The target is the flagellar protein FliT from Bacillaceae: MTQVKDVYMATKKLWNHVRTPLPEDLDARDKYIVRMNTLLERRRRLLDEVGEVSEATAREQRYIREMFRMNQEIEQQMNEKRFALRSDYNWTKHRRTTGRKYKNPYDAGTPDGIFFDKKN

The starting design is a 67-residue minibinder: MESSSERLRALRRAVQELEREFWERMGESGDGDPDDLAFFIEAFREQTALQRELAEALAEELEEEEQ

The two are predicted to dock like this:
Amino acid sequence: MTQVKDVYMATKKLWNHVRTPLPEDLDARDKYIVRMNTLLERRRRLLDEVGEVSEATAREQRYIREMFRMNQEIEQQMNEKRFALRSDYNWTKHRRTTGRKYKNPYDAGTPDGIFFDKKN
Amino acid sequence: MESSSERLRALRRAVQELEREFWERMGESGDGDPDDLAFFIEAFREQTALQRELAEALAEELEEEEQ
Repeated sequence: MTQVKDVYMATKKLWNHVRTPLPEDLDARDKYIVRMNTLLERRRRLLDEVGEVSEATAREQRYIREMFRMNQEIEQQMNEKRFALRSDYNWTKHRRTTGRKYKNPYDAGTPDGIFFDKKN
Repeated sequence: MESSSERLRALRRAVQELEREFWERMGESGDGDPDDLAFFIEAFREQTALQRELAEALAEELEEEEQ
């Protein structure tokens, strides 16, 4: 039976992984992505198995809060890596006049993307 | 056209809404309603879906870099 703690542990492994830099070697980059997907699939399965839910205990609430914070960092790290890959191409463009070095990856077709889409 | 960009954008909006609601229900001190566990699990499922789409987008961008 899957518990909130099991999801927390899987989340922490993913969190640790995305905090490592994207390697420069192309084969190592492919393996980096494969591991990322493996960790994501494991967490997805654990979440599906939690299933029947009742009240969250105080201990479970602490895990939940920490997991949610880690998930926000995981998302941020993934977006920064996407931005870094695109910046290798656009680095000479000098878009720093806005004071921003990252773009909203969810609006990839929009120039000068906004982190945190306000119209959400 | 439901491209990966459109799916990613839709998931991002859904997750962002769930994140706002999450912090309203959970609170910074952990005073969240214990009856909200189903909502918290749903929020995690949506976050996972978003992260899977981000990983897929990262792989696509990496393939372009390998050109």

The site is a largely helical face of FliT, with a hydrophobic patch around Leu47, Ile64 and Phe68, a polar stretch at Arg43, Asn71 and Glu75, and an arginine-bordered patch around Met36 and Leu85. The binder meets it with two helices joined by a loop. All structures and binding effects described here are computed, not measured. Each variant is compared with the parent, the best design up to that point.

## Variant 1: E64A

E64A leaves the prediction essentially unchanged, and the parent is retained. Binder Glu64, in helix 2, has no consistent partner, and alanine only grazes target Tyr89, so little is lost or gained.

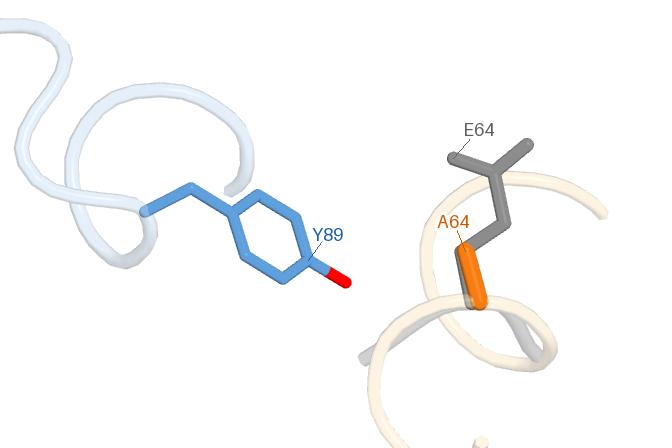
E64A beside target Tyr89, with the old side chain gray, the new one orange and target residues blue. Dashes in these pictures mark polar contacts in a single prediction; the text counts only contacts that most of the models share.

## Variant 2: L62D

L62D is disfavored by the calculation and discarded. Late in helix 2, binder Leu62 rests against target Arg29 and Leu85. Aspartate touches target Ile33 instead and brings its negative charge close to target Asp30, probably trading useful packing for repulsion.

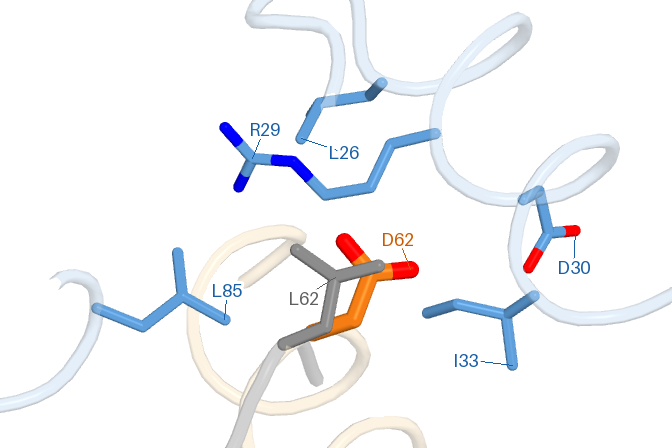
L62D with target Leu26, Arg29, Asp30, Ile33 and Leu85.

## Variant 3: E17W

With E17W the prediction is about level, so the parent stays. Neither glutamate nor tryptophan at this helix 1 position makes steady contact with FliT. A large side chain offers little without a surface to cover.

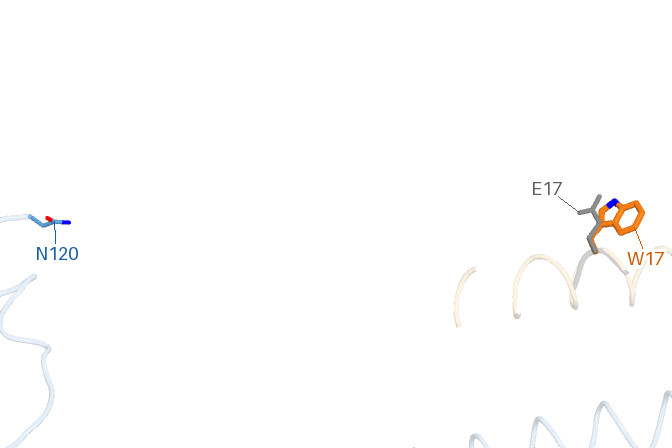
E17W with target Asn120.

## Variant 4: L50E

L50E comes out far behind in the prediction and is dropped. Binder Leu50, in helix 2, lies against target Glu75. Glutamate keeps that contact but puts two carboxylates together, a likely source of the penalty. Leucine can cover the same side chain without repelling it.

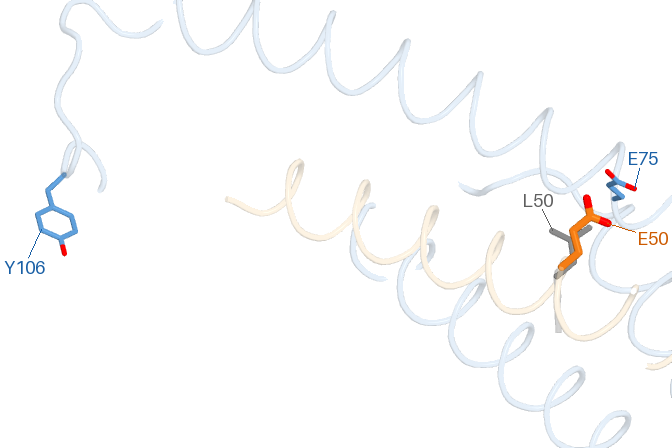
L50E with target Glu75 and Tyr106.

## Variant 5: L8F

The modelled interaction gets weaker with L8F, which is not kept. Both side chains, early in helix 1, merely brush target Arg82. Elsewhere, hydrogen bonds appear while binder Met26, Leu62 and Glu66 lose packing, but the local contacts do not explain the result.

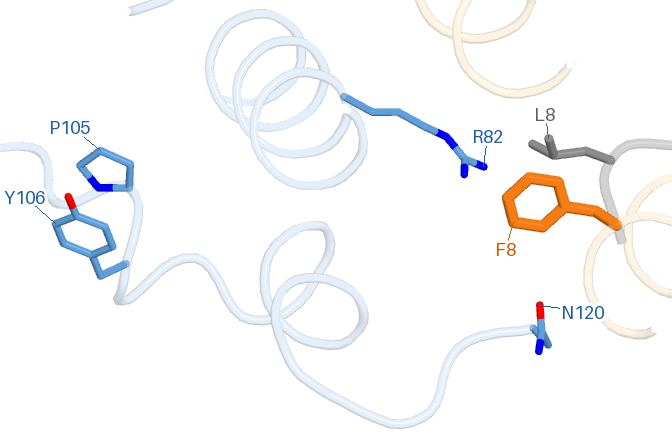
L8F with target Arg82, Pro105, Tyr106 and Asn120.

## Variant 6: R52A

R52A makes no appreciable difference to the calculation, and the parent stands. Binder Arg52, in helix 2, contacts target Leu40 and forms a salt bridge with target Glu41, but also sits near target Arg44. Alanine keeps only a faint contact with Leu40. The attraction and repulsion it removes may roughly cancel.

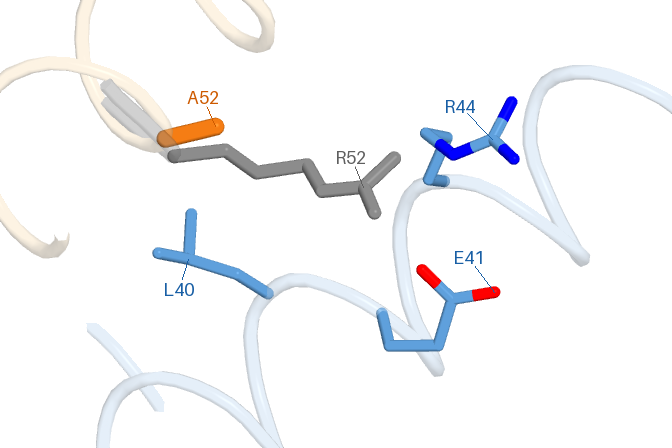
R52A with target Leu40, Glu41 and Arg44.

## Variant 7: E17D and Q51W

Together, E17D and Q51W come out behind in the prediction, and neither is retained. Binder position 17 still has no steady partner. Binder Gln51, midway along helix 2, hydrogen-bonds to target Arg43 and Asn71 while nestling against target Leu40, Ile74 and Met78. Tryptophan reaches further, to target Leu14, but loses those bonds. That loss is a plausible cause, though the pair does not isolate it.

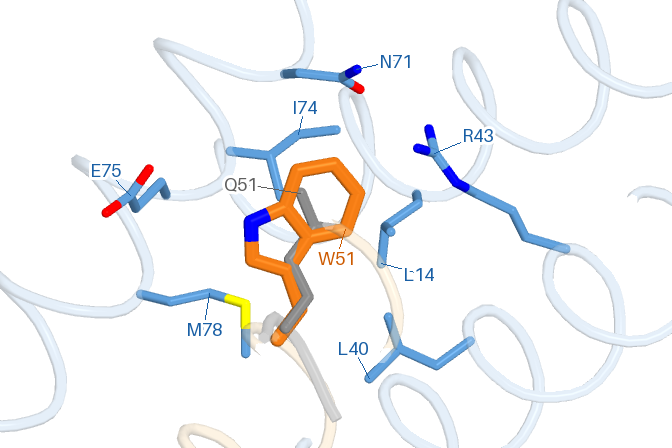
Q51W with target Leu14, Leu40, Arg43, Asn71, Ile74, Glu75 and Met78.

## Variant 8: Q51Y

Q51Y is disfavored by the calculation and set aside. Tyrosine preserves the hydrophobic contacts of binder Gln51 and its hydrogen bond to the backbone of target Asn71, but not those to the side chains of target Arg43 and Asn71. Both aromatic replacements suggest that this pocket suits a slender amide, able to donate and accept hydrogen bonds, better than a ring.

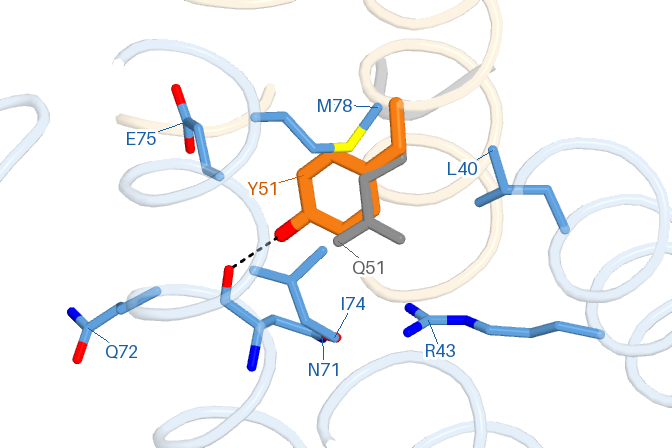
Q51Y with target Leu40, Arg43, Asn71, Gln72, Ile74, Glu75 and Met78.

## Variant 9: F22W and E61F

Combining F22W with E61F makes the modelled interaction much weaker, and the parent remains. Binder Phe22, in helix 1, covers target Ile64 and Phe68, while binder Glu61, in helix 2, forms a salt bridge with target Arg82. The variant cannot be placed reliably on FliT. Crowding at one position or lost charge pairing at the other could be responsible.

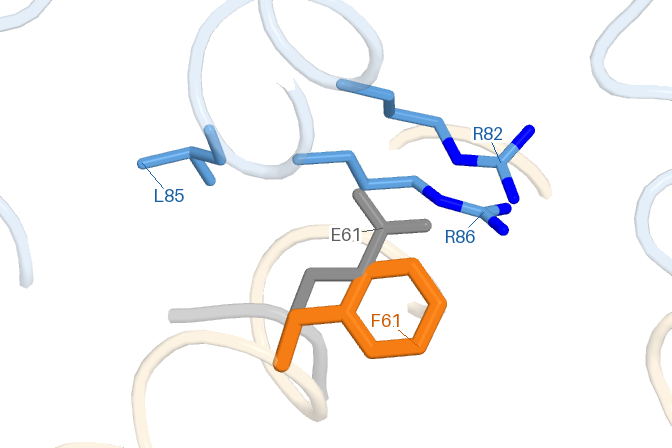
E61F, with the variant laid onto the parent's pose, beside target Arg82, Leu85 and Arg86.

## Variant 10: V15I and R45W

The pair V15I and R45W is strongly disfavored by the calculation and discarded. Binder Val15, in helix 1, only skims target Glu75. Binder Arg45, in helix 2, lies along target Leu47 and hydrogen-bonds to its backbone. Tryptophan may be unable to replace that bond, but the variant's placement is too uncertain to show new contacts or assign a cause.

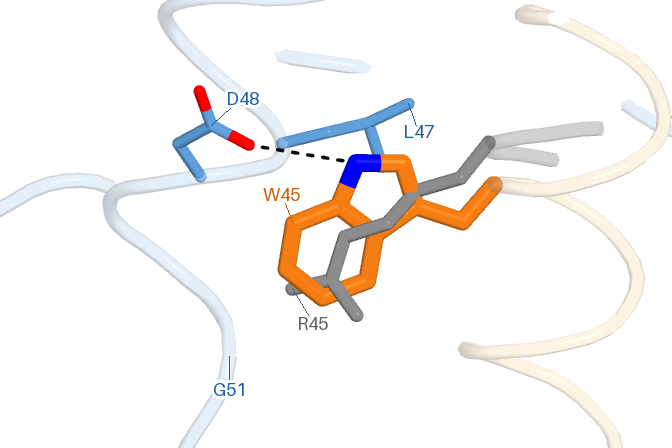
R45W with target Leu47, Asp48 and Gly51.

## Variant 11: E19S and A38R

E19S with A38R comes out ahead in the prediction, and this variant becomes the parent. Binder Glu19, in helix 1, touches target Phe68 and Gln72 but lies near the like charge of target Glu75. Serine removes that charge, keeps the Phe68 contact and hydrogen-bonds to Gln72. In helix 2, binder Arg38 just reaches target Glu52, where alanine had no steady partner. Both changes suit their acidic neighbors, and their contributions cannot be separated.

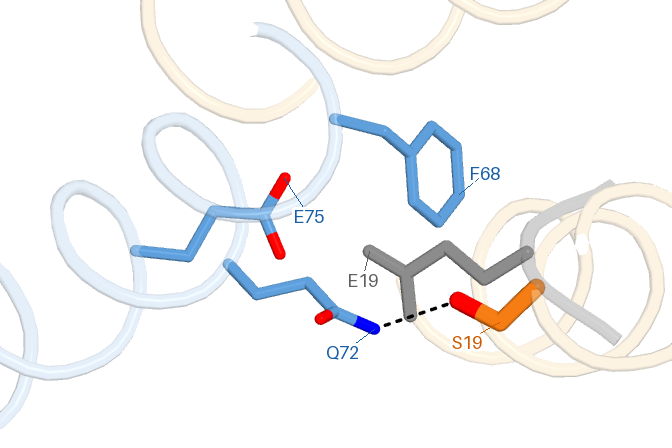
E19S with target Phe68, Gln72 and Glu75.

## Variant 12: F22I and F40N

F22I and F40N together fall far behind in the prediction and are dropped. Binder Phe22 and Phe40 meet target Ile64 from opposite helices. Isoleucine at 22 loses that contact, keeping only target Phe68. Asparagine at 40 touches both target residues but puts a polar amide on a hydrophobic surface. Either mutation could undermine the packing.

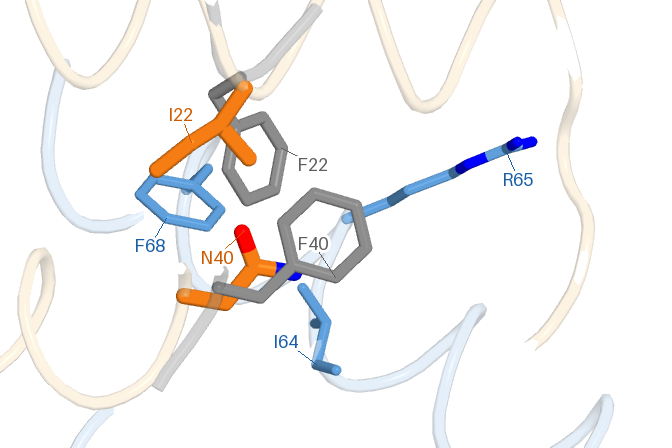
F22I and F40N with target Ile64, Arg65 and Phe68.

## Variant 13: V15K and F40M

Under V15K and F40M the modelled interaction gets much weaker, so the parent is unchanged. Binder Lys15 gains a salt bridge with target Glu75. Binder Met40 still touches target Ile64, although binder Met26 no longer does. Losing the ring may outweigh the new charge pair, but neither mutation is isolated here.

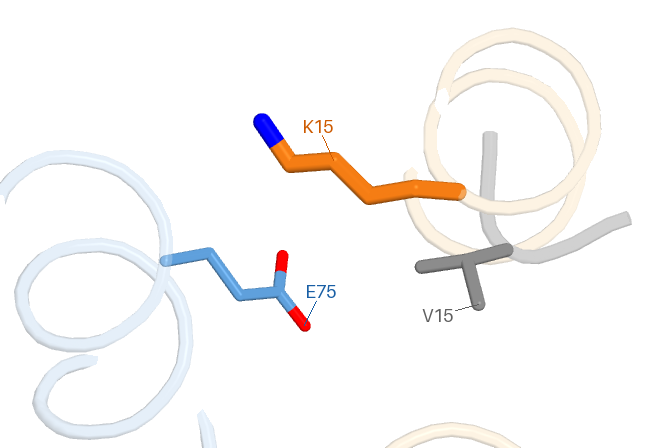
V15K with target Glu75.

## Variant 14: F40L

F40L is heavily disfavored by the calculation and is not kept. Leucine still reaches target Ile64, but binder Met26 and Phe44 both lose contact with it. This single mutation shows that hydrophobicity alone is insufficient in the model. The Phe40 ring probably supports the surrounding cluster, which would also fit the asparagine and methionine variants.

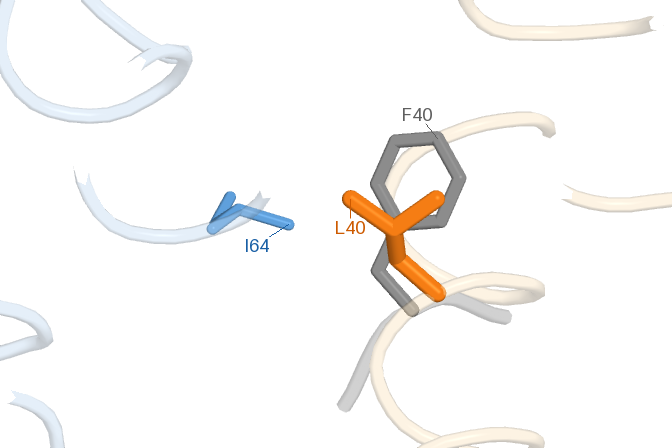
F40L with target Ile64.

## Variant 15: A55N

A55N ends up far behind in the prediction and is discarded. Binder Ala55, in helix 2, sits against target Met36. Asparagine hydrogen-bonds to target Asn37 and Arg82, but the binder shifts, and its Phe22 leaves target Ile64 and Phe68. The larger, polar side chain apparently does not fit the original arrangement.

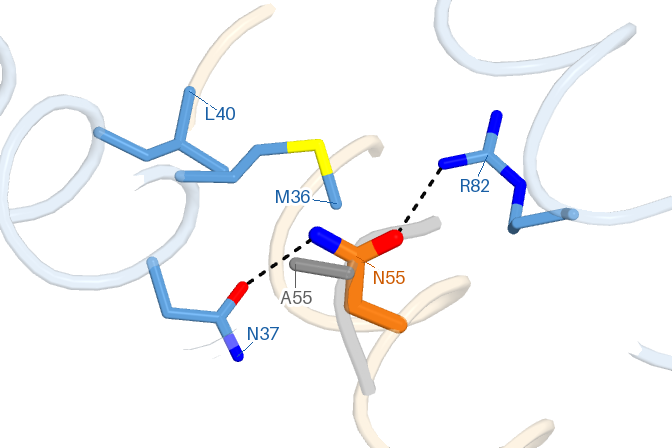
A55N with target Met36, Asn37, Leu40 and Arg82.

## Variant 16: G30Y

The modelled interaction gets stronger with G30Y, which is carried forward as the new parent. In the loop, binder Gly30 hardly reaches target Gln61, whereas tyrosine lies against both Gln61 and target Ala56. Binder Gly32 also gains a backbone hydrogen bond with Ala56. The ring seems to fill open space at the interface edge and settle the loop.

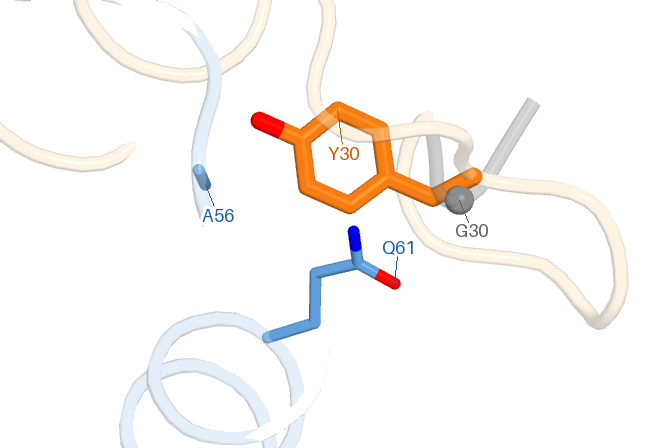
G30Y with target Ala56 and Gln61.

## Variant 17: L58W

L58W is strongly disfavored by the calculation, and the parent stays. Binder Leu58, in helix 2, fits among target Ile33, Met36, Lys81, Arg82 and Leu85. Tryptophan extends to target Leu22 and Tyr32 but leaves Arg82, and binder Ala55 loses target Met36. The added bulk probably displaces neighbors in a pocket that leucine already fills.

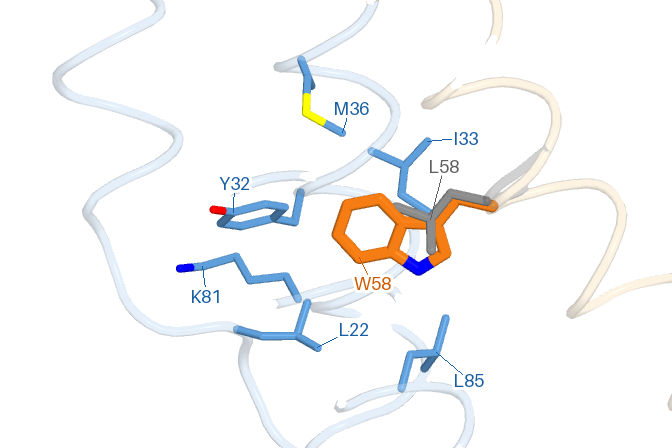
L58W, with the old binder laid onto the new pose, among target Leu22, Tyr32, Ile33, Met36, Lys81 and Leu85.

## Variant 18: G32Y

G32Y comes out behind in the prediction and is not retained. Tyrosine at this loop position contacts target Gln61, but the backbone hydrogen bond to target Ala56 disappears, and binder Tyr30 loses both partners. The rings may compete for one surface, or the loop may need glycine's flexibility.

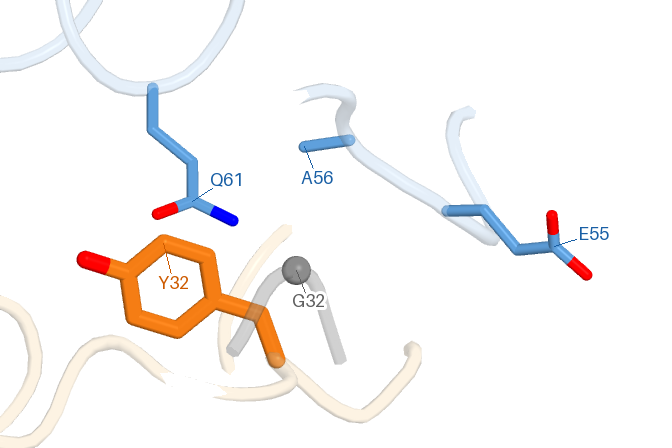
G32Y with target Glu55, Ala56 and Gln61.

## What the predictions favor

The best design carries E19S, G30Y and A38R and comes out ahead of the start, with a confidently predicted interface: MESSSERLRALRRAVQELSREFWERMGESYDGDPDDLRFFIEAFREQTALQRELAEALAEELEEEEQ

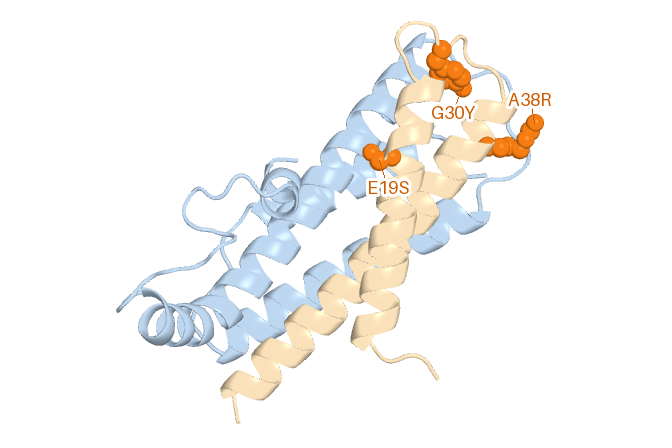
The final complex, with the target pale blue, the binder pale orange and side chains that differ from the start as orange spheres.

The predictions favor a hydrophobic cluster over target Ile64 and Phe68, built from binder Phe22, Trp23, Met26, Phe40 and Phe44, with the clearest evidence for phenylalanine at 40. Along helix 2, they favor glutamine at 51 for hydrogen bonds to target Arg43 and Asn71, a small alanine at 55, and leucines at 50, 58 and 62. In the loop, they favor tyrosine at 30 against target Ala56 and Gln61, with glycine kept at 32. Binder Ser19 and Arg38 are favored as a pair, while positions 17, 52 and 64 tolerate the single mutations tried.

The calculation argues against acidic side chains facing target Glu75 or Asp30, extra bulk at binder positions 51, 55 and 58, and new hydrogen bonds gained at the expense of the hydrophobic cluster.